Student: The target is the probable acetyltransferase from Reinekea blandensis, and the binder is a nanobody.
Target sequence: MNVVEPSMDMVDAYKDYVQDCFDQGVSHYEEATENPQEALQSIIDAATGENLPEGYLPYKTYFAVEDGQISGAIRYRLGTNEFCENVIGHIGYETRPSRRKAGVATFLYTHVVKNCLHGRALVMCTIDNLGSVKVIESLPHRILGEAYNDHEQAIIRTYEVESPIV
Starting binder sequence: EVQLVESGGGLVQPGGSLRLSCTTSTSLIYAEIMGWYRQAPGKQRELVASITRDGSTDYADSMKGRFTISRDNARNTVFLEMNNLTTEDTAVYYCNAKFKADETLKYDYWGQGTQVTVSS

Structure prediction before any mutation:
């Protein structure tokens, strides 16, 4: 299993990945399933901040690739703003629902935290998402707080993480 | 997390006017689309008006130029100006915000609603 940055030669693998996610209830991938080539190009552009709305930060995406297939994706936002601090954090990930085993999330998360961070980052998850809690807490972290979110109908825990060298 | 709080509802006579407000806890510059929806008893929730990040507006046909949506990014507030109200406008009015975290991830938030009652 390898960490790979997005490129346009991956469009077929990406199409298959977002279709699996959408079929299994990740509804925000609907647009990506309709236009996977355009969605993949947007991910590539986002790494340099191209074609992002005002106030949005550049973000880098990394894929976990196994046997030519994408098993998961992680996003890391470069810099910080109010939206990152209060709503989305800096790190977010998902894994292919039909293959949710073999430590894909841990692999991606460890790669980003150890090799990609520029200082501190926020990561958020629901406290009943025991898989994500285990992944995040497997590396050095600090719990900043918990708050009930009426929209998610769940308690959201916010973690602060930083590069192990810092 | 995003919180949406509607206000400005109430009882008004036919032909009257109301201004609804929806205040968000997060800057509106991150909202791709803000919208007002309504739901009358026994009916499905329906779009009233929406406004995009760049200010483009869309209105349901039945509003016939009587309603105006606007946004004030400095105050994190979206407004619905409602004029020439009729009893058919009686409903709970809901604020909706669609935030886009990246090109592939969206968040959809709803307020609790504010009652508008038009009766003589």
């Amino acid at each position: 299993m390898n960490v790979v940055e997005p490129s346009m030669d991956m469009v077929d693998a990406y199409k298959d990945y977002v279709q699996d996610c959408f079929d299994q209830g990740v509804s925000h991938y609907e647009e990506a399933t309709e236009n996977p080539q355009e969605a993949l190009q947007s991910i590539i552009d986002a790494a340099t901040g191209e074609n992002l709305p005002e106030g949005y930060l550049p973000y880098k995406t990394y894929f976990a690739v196994e046997d030519g297939q994408i098993s998961g994706a992680i996003r890391y936002r470069l810099g910080t703003n109010e939206f990152c601090e209060n709503v989305i954090g800096h790190i977010g990930y998902e894994t292919r629902p039909s293959r949710r085993k073999a430590g894909v999330a841990t692999f991606l998360y460890t790669h980003v935290v150890k090799n990609c961070l520029h200082g501190r980052a926020l990561v958020m998850c629901t406290i009943d998402n025991l898989g994500s809690v285990k992944v995040i807490e497997s590396l050095p972290h600090r719990i900043l707080g918990e708050a009930y979110n009426d929209h998610e109908q769940a308690i959201i825990r916010t973690y602060e993480v930083e590069s192990p060298i810092v | 997390e995003v919180q949406l709080v509607e206000s400005g509802g109430g009882l008004v006579q036919p032909g009257g006017s109301l201004r609804l407000s929806c205040t968000t806890s997060t800057s509106l510059i991150y909202a791709e689309i803000m919208g007002w929806y309504r739901q009358a008893p026994g009916k499905q929730r329906e779009l009233v008006a929406s406004i995009t990040r760049d200010g483009s507006t869309d209105y349901a046909d039945s509003m016939k130029g009587r309603f105006t949506i606007s946004r004030d990014n400095a105050r994190n507030t979206v407004f619905l100006e409602m004029n020439n109200l009729t009893t058919e406008d009686t409903a709970v009015y809901y604020c909706n915000a669609k935030f886009k975290a990246d090109e592939t991830l969206k968040y959809d938030y709803w307020g609790q609603g504010t009652q508008v009652t038009v009766s003589s």
Everything here, structures and outcomes alike, is computed, not measured: each effect comes from comparing how a structure prediction model scores the interfaces.

Student: Is predicted binding to the target preserved, improved or reduced with tyrosine in place of Leu105 and leucine in place of Tyr109, both in CDR3?

Tutor: Preserved, according to the prediction, so the starting sequence remains the best design so far. The binder's Leu105 packs against the target's His28, and the new tyrosine does the same. Tyr109 packs against the target's His151, which leucine hardly reaches. That lost contact seems to cost little, perhaps because so much of the interface is unchanged.

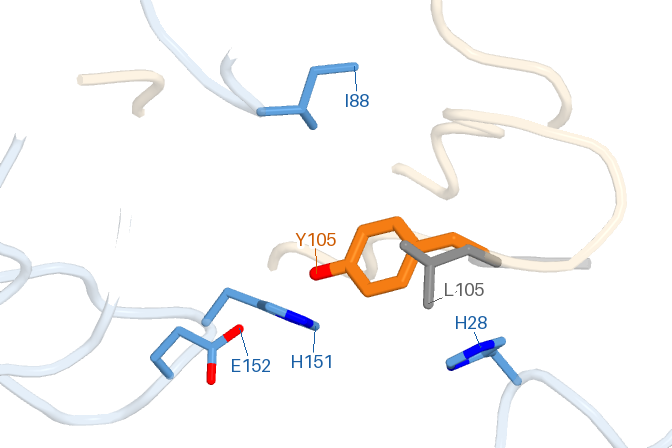
Tyrosine in place of Leu105, near the target's His28 and His151, with the old side chain in gray, the new one in orange and the target's residues in blue. In every panel, a dashed line is a polar contact in that particular model; the description keeps to bonds found in a majority of the models.

Student: How should the design with tyrosine in place of Thr104 and arginine in place of Leu105, again in CDR3, be ranked against the best design so far?

Tutor: Above it, in predicted binding, so both substitutions are carried forward. The contacts at the two sites don't explain why. Thr104 packs on the target's Tyr29 and hydrogen-bonds to its Arg75, while tyrosine only grazes Tyr14 and His28. Leu105 packs on His28, while the new arginine sits near Arg75, which has the same charge. The gains lie elsewhere: the binder's Glu1 hydrogen-bonds to the target's Asn149, and its Tyr107 packs on His151.

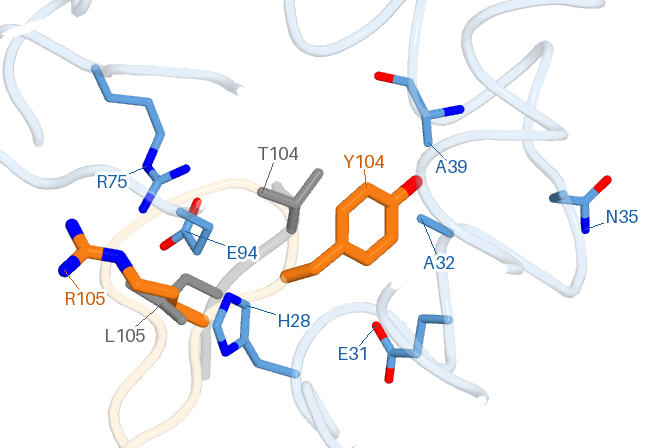
Tyrosine in place of Thr104 and arginine in place of Leu105, near the target's His28, Arg75 and Glu94.

Student: Up, down or flat: predicted binding after alanine in place of Tyr30 in CDR1 and leucine in place of Ala101 in CDR3?

Tutor: Down, by a wide margin, so neither is kept. Tyr30 packs among the target's Gly55, Tyr56, Glu82 and Phe83, and its backbone hydrogen-bonds to Tyr56. Ala101 packs on Ile88, with a backbone hydrogen bond to Arg77. With both changed, the model finds no dependable placement for the binder, so there are no new contacts to read. Alanine is probably too small to cover what Tyr30 covers, but the two substitutions can't be separated.

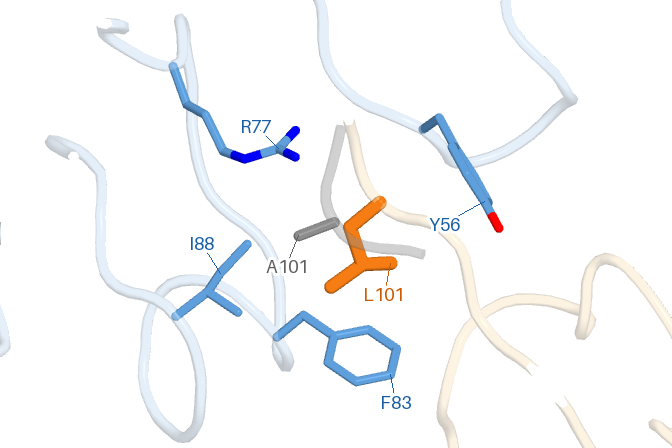
Leucine in place of Ala101, near the target's Tyr56, Arg77 and Ile88.

Student: I need a binder at least as good as the best design so far. Does glutamate in place of Ile29 with serine in place of Tyr30, both in CDR1, clear that bar?

Tutor: No, it is predicted to fall far short. Ile29 only skims the target's Glu54, while Tyr30 makes the broad contacts just described. Again the model can't place the binder reliably. One likely factor is that glutamate brings a negative charge close to Glu54, which is also negative. The best design so far is unchanged.

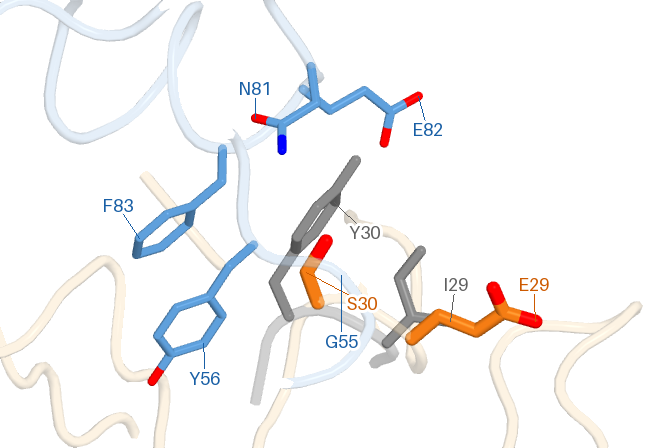
Glutamate in place of Ile29 and serine in place of Tyr30, near the target's Gly55, Tyr56 and Phe83.

Student: Does the design with methionine in place of Thr26 and leucine in place of Tyr30, both in CDR1, outperform the best design so far?

Tutor: No, the two are predicted to perform about alike, and the best design so far stands. Thr26 barely meets the target's Glu82 and Val87, whereas methionine packs on Glu82 and Phe83. Leu30 still packs on Gly55 and Glu82, and now on Asn81, but gives up Phe83 and Tyr56. The hydrophobic contact gained at position 26 may offset what is lost at position 30.

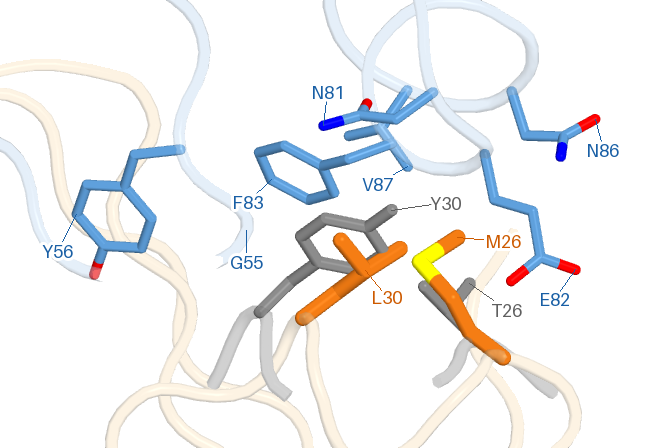
Methionine in place of Thr26 and leucine in place of Tyr30, near the target's Gly55, Glu82 and Phe83.

Student: Is predicted binding preserved, improved or reduced with phenylalanine in place of Tyr30 and isoleucine in place of Arg53 in CDR2?

Tutor: Reduced, and plainly so; neither is carried forward. The binder's Arg53 packs on the target's Pro53 and hydrogen-bonds to its Tyr56. In the new design no reliable placement emerges. Phenylalanine keeps the ring at position 30, so a likelier weakness is isoleucine, whose side chain can't hydrogen-bond to Tyr56.

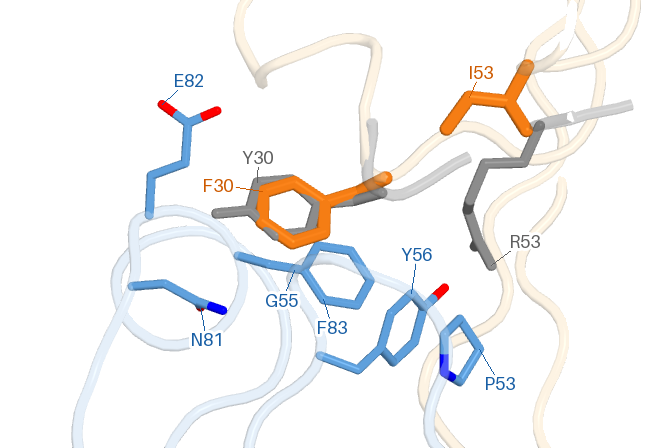
Phenylalanine in place of Tyr30 and isoleucine in place of Arg53, near the target's Pro53, Tyr56 and Phe83.

Student: How should the design with threonine in place of Tyr104 and arginine in place of Lys106, both in CDR3, rank against the best design so far?

Tutor: Above it, by prediction, and both are carried forward. Tyr104 makes only marginal contact with the target, but threonine packs on its Ser27, Tyr29 and Arg75. Lys106 has a salt bridge with Glu31, which arginine trades for packing on His28. Nearby, the binder's Glu103 gains a salt bridge with Arg75 and a hydrogen bond to Tyr59. The smaller threonine may leave room for that.

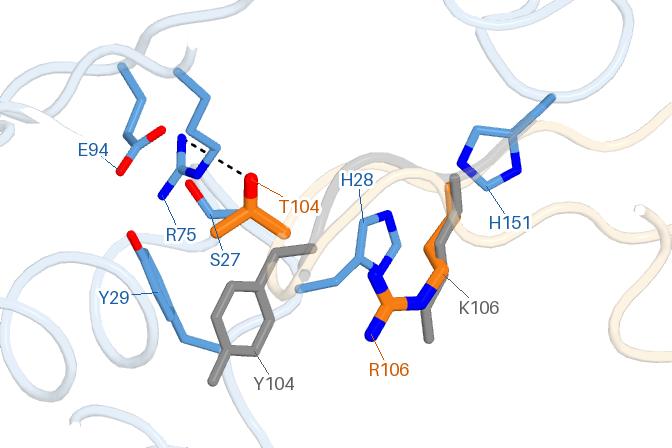
Threonine in place of Tyr104 and arginine in place of Lys106, near the target's His28, Tyr29 and Arg75.

Student: Up, down or flat: predicted binding after serine in place of Arg53 and glutamate in place of Asp102 in CDR3?

Tutor: Down, and far down, so the best design so far is unchanged. Arg53 packs on the target's Pro53 and hydrogen-bonds to Tyr56; Asp102 packs on Tyr59 and Arg75. With both replaced, the binder has no trustworthy placement. Glutamate keeps the negative charge, so serine, probably too short to reach as Arg53 does, may matter more, though the pair leaves that open.

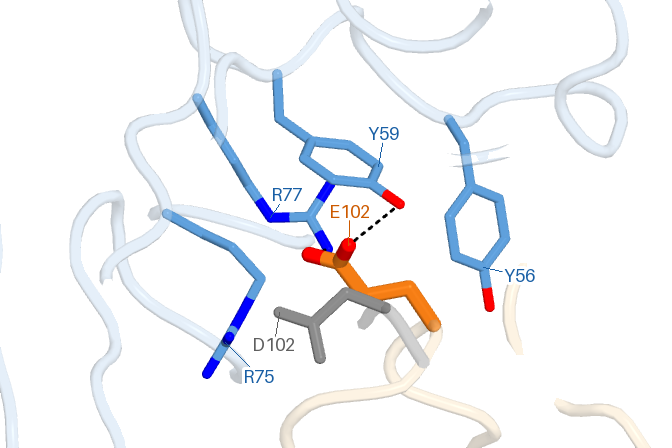
Glutamate in place of Asp102, near the target's Tyr59, Arg75 and Arg77.

Student: I need a binder that at least equals the best design so far. Do methionine in place of Phe99 and proline in place of Asp108, both in CDR3, give me one?

Tutor: No, the prediction puts it far short. Phe99 packs on the target's Phe83 and Val87; methionine keeps only Phe83. Asp108 packs on His151 and hydrogen-bonds to it through its side chain; proline, whose side chain can't do that, is left with a backbone hydrogen bond. The whole binder also shifts, and Tyr30 loses its backbone bond to Tyr56. Neither substitution is kept.

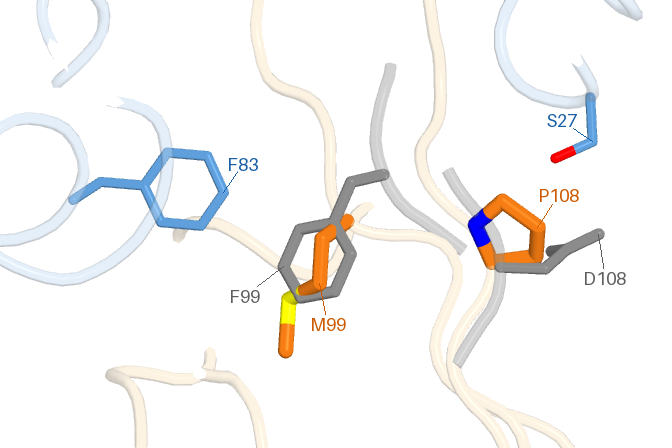
Methionine in place of Phe99 and proline in place of Asp108, near the target's Ser27 and Phe83.

Student: Does the design with isoleucine in place of Thr104 and leucine in place of Tyr107, both in CDR3, outperform the best design so far?

Tutor: Yes, it is predicted to outperform it, and both substitutions are carried forward. Thr104 packs on the target's Ser27, Tyr29 and Arg75; isoleucine packs on His28 and Tyr29, where its greasier side chain may suit the rings. Tyr107 packs on Val87 and Ile88, while leucine turns to His151. Glu1 also regains its contacts with Asn149, though Arg53 loses its hydrogen bond to Tyr56.

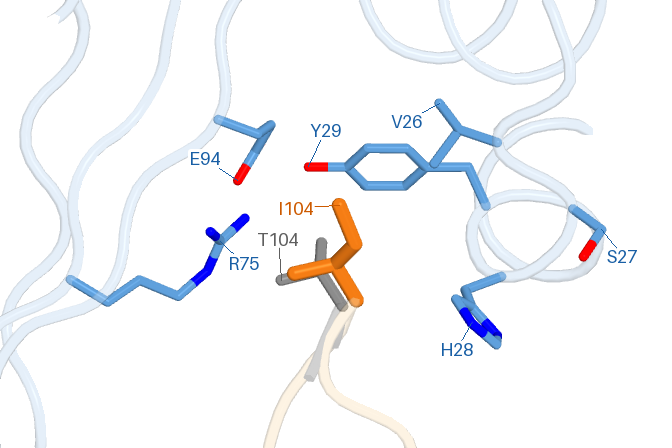
Isoleucine in place of Thr104, near the target's His28, Tyr29 and Arg75.

Student: Is predicted binding preserved, improved or reduced with asparagine in place of Asp102 and leucine in place of Arg105?

Tutor: Reduced, by a large margin, so neither stays. Asp102 packs on the target's Tyr59 and Arg75, but asparagine ends up against Gly92. Arg105 packs on Ile88 and its side chain hydrogen-bonds to that residue's backbone; leucine lands on Met124 and Glu152 instead. The binder has shifted, and Glu1 loses its bonds to Asn86 and Asn149. Asparagine's missing negative charge, next to Arg75, is a plausible contributor.

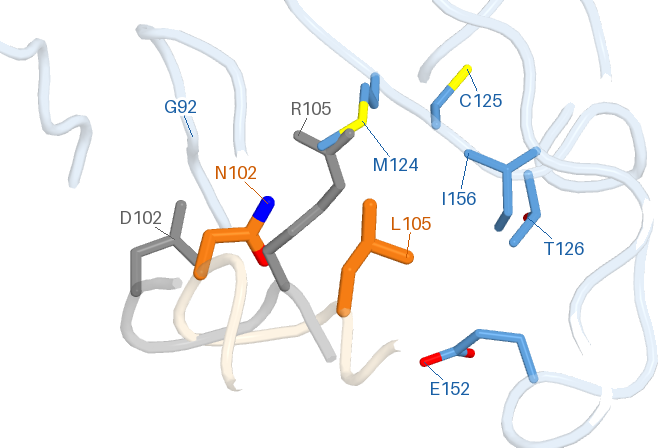
Asparagine in place of Asp102 and leucine in place of Arg105, near the target's Gly92, Met124 and Glu152.

Student: How should the design with lysine in place of Arg106 and tyrosine in place of Leu107 be ranked against the best design so far?

Tutor: Far below it, in the prediction, and the best design so far is retained. Yet the contacts look respectable. Arg106 packs on the target's His28; lysine instead forms a salt bridge with Glu31. Leu107 packs on His151, and tyrosine packs on both His151 and Ile88. Arg105 does lose its packing on Ile88, but that hardly accounts for so large a drop.

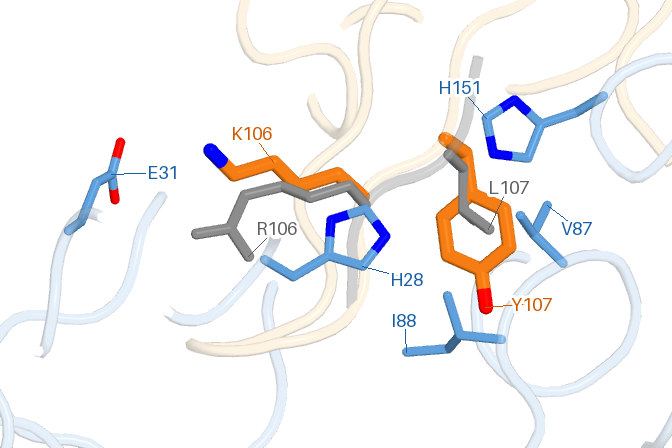
Lysine in place of Arg106 and tyrosine in place of Leu107, near the target's His28, Glu31 and His151.

Student: Up, down or flat: predicted binding after glutamine in place of both Tyr30 and Asp102?

Tutor: Down, by a lot; neither is kept. Tyr30, which now also hydrogen-bonds to the target's Asn81, gives way to a glutamine that packs only on Phe83. At position 102, glutamine moves from Tyr59 and Arg75 to Gly92, as asparagine does. The binder shifts, and Glu1 loses its backbone pairing with Asn86. Removing the negative charge beside Arg75 is again a likely factor.

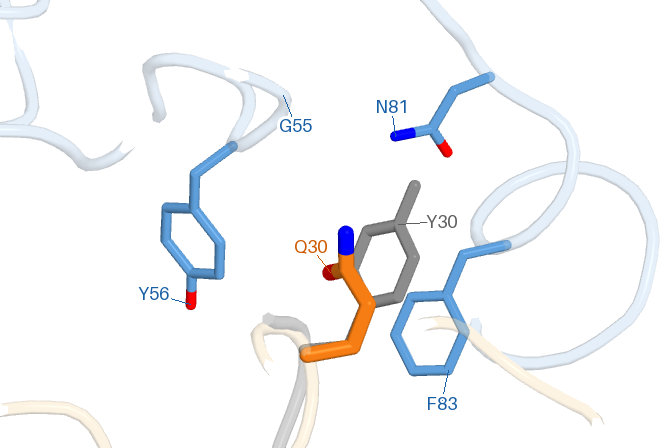
Glutamine in place of Tyr30, near the target's Gly55, Tyr56 and Phe83.

Student: I need a binder no worse than the best design so far. Does glutamine in place of Ile29 with lysine in place of Tyr30 qualify?

Tutor: No, it is predicted to fall far short, and the best design so far stands. Ile29 lightly touches the target's Glu54, Gly55 and Tyr56, beside the heavily used Tyr30. With both changed, the model offers no dependable placement. Lysine probably fails to replace the aromatic ring that sits against Tyr56 and Phe83.

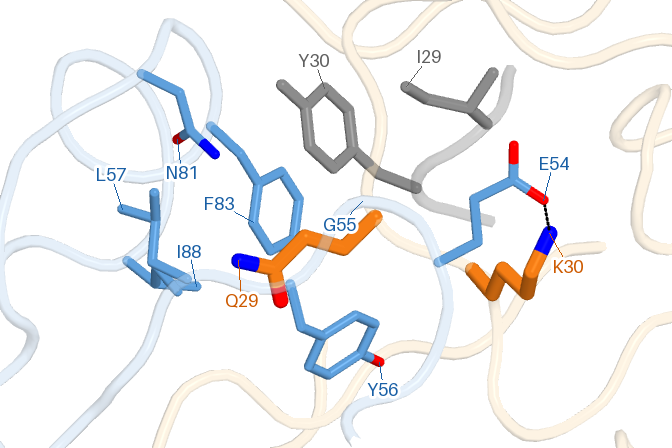
Glutamine in place of Ile29 and lysine in place of Tyr30, near the target's Glu54, Tyr56 and Phe83.

Student: Does the design with glutamate in place of Ile104 and serine in place of Arg105 outperform the best design so far?

Tutor: No, it is predicted to underperform, plainly though not drastically, so neither is kept. Ile104 packs on the target's His28 and Tyr29. Glutamate keeps His28 and gains a salt bridge with Arg75, but it also sits near Glu94, and that like charge may cancel the benefit. Serine barely touches Arg77, giving up Arg105's packing and hydrogen bond at Ile88.

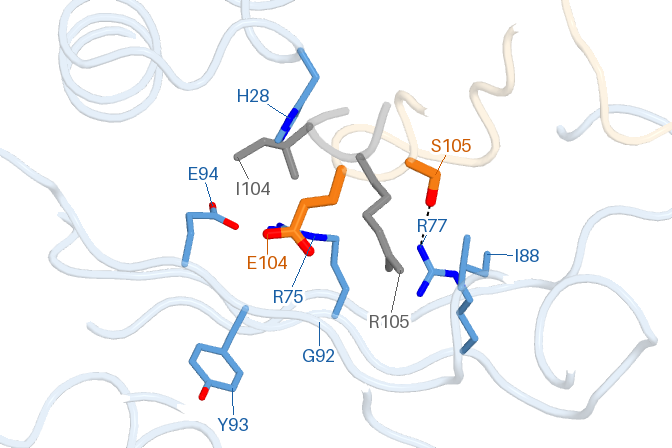
Glutamate in place of Ile104 and serine in place of Arg105, near the target's Arg75, Ile88 and Glu94.

Student: Is predicted binding preserved, improved or reduced with phenylalanine in place of Ile29 and aspartate in place of Glu103 in CDR3?

Tutor: Reduced, and heavily, so both are dropped. Phenylalanine finds no steady contact where Ile29 has its light ones. Glu103 packs on the target's Ile43; aspartate keeps that and adds a salt bridge with Arg75 and hydrogen bonds to Tyr59. Against those gains, Glu1 loses its bonds to Asn86 and Asn149. The contacts don't fully explain the size of the fall.

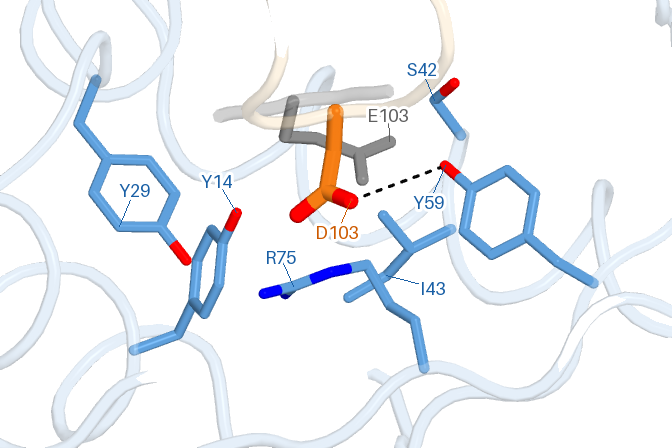
Aspartate in place of Glu103, near the target's Ile43, Tyr59 and Arg75.

Student: How should the design with proline in place of Ala101 and phenylalanine in place of Ile104 be ranked against the best design so far?

Tutor: Above it, by prediction, and both are carried forward. Proline keeps Ala101's packing on the target's Ile88 and backbone hydrogen bond to Arg77, and adds packing on Tyr56. Ile104 packs on His28 and Tyr29, whereas phenylalanine packs on Ile43, Tyr59, Thr61, Ala73 and Arg75. Its larger, aromatic side chain probably fills that area better. Asp102 also gains a salt bridge with Arg77.

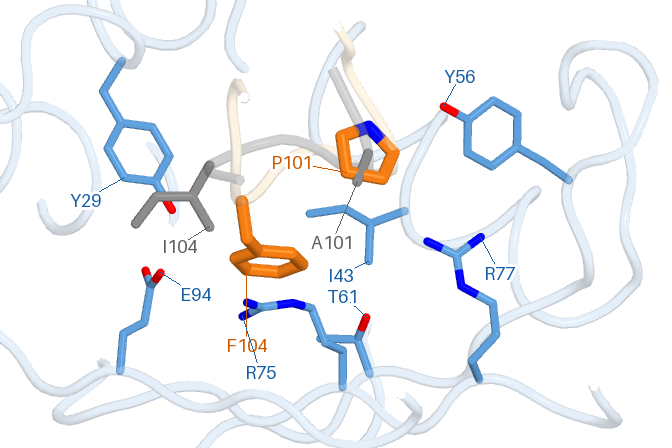
Proline in place of Ala101 and phenylalanine in place of Ile104, near the target's Tyr56, Thr61 and Arg75.

Student: Which design finishes as the overall best?

Tutor: That last one, predicted to bind far better than the start. It carries Pro101, Phe104, Arg105, Arg106 and Leu107, all in CDR3.
Final binder sequence: EVQLVESGGGLVQPGGSLRLSCTTSTSLIYAEIMGWYRQAPGKQRELVASITRDGSTDYADSMKGRFTISRDNARNTVFLEMNNLTTEDTAVYYCNAKFKPDEFRRLDYWGQGTQVTVSS

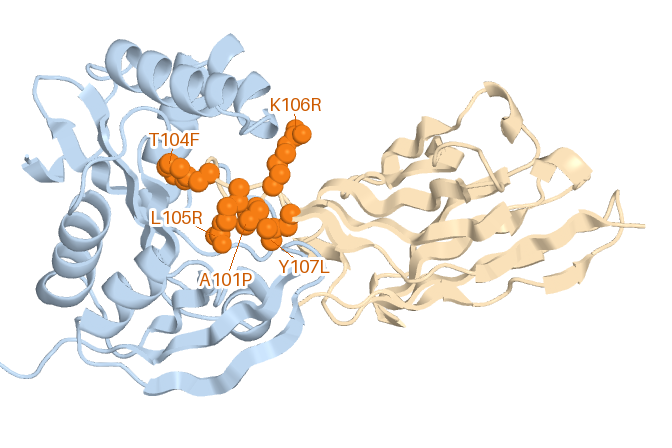
The whole final complex, with the target in pale blue, the binder in pale orange and the side chains that differ from the start as orange spheres.

Student: So what does this target want from a binder?

Tutor: The predictions favor a large, ring-bearing residue at position 30, set among the target's Gly55, Tyr56, Glu82 and Phe83. Designs with alanine, serine, glutamine or lysine there all drop far, though always alongside a second substitution; leucine holds level when methionine joins it at position 26. They also favor keeping Arg53 by the target's Pro53, and Phe99 against its Phe83.

In CDR3, keep aspartate at position 102, facing the target's Arg75 and Arg77: the designs with glutamate, asparagine or glutamine all fall. Position 104 does best with phenylalanine, but size alone isn't the rule, since replacing an earlier tyrosine with threonine comes with a gain. Arginine at 105 and 106, leucine at 107 and proline at 101 belong to the best design, but each arrived with a partner, so their separate worth is unproven.

Avoid small or charged residues at position 30, loss of the negative charge at 102, and new negative charge near the target's Glu54 or Glu94.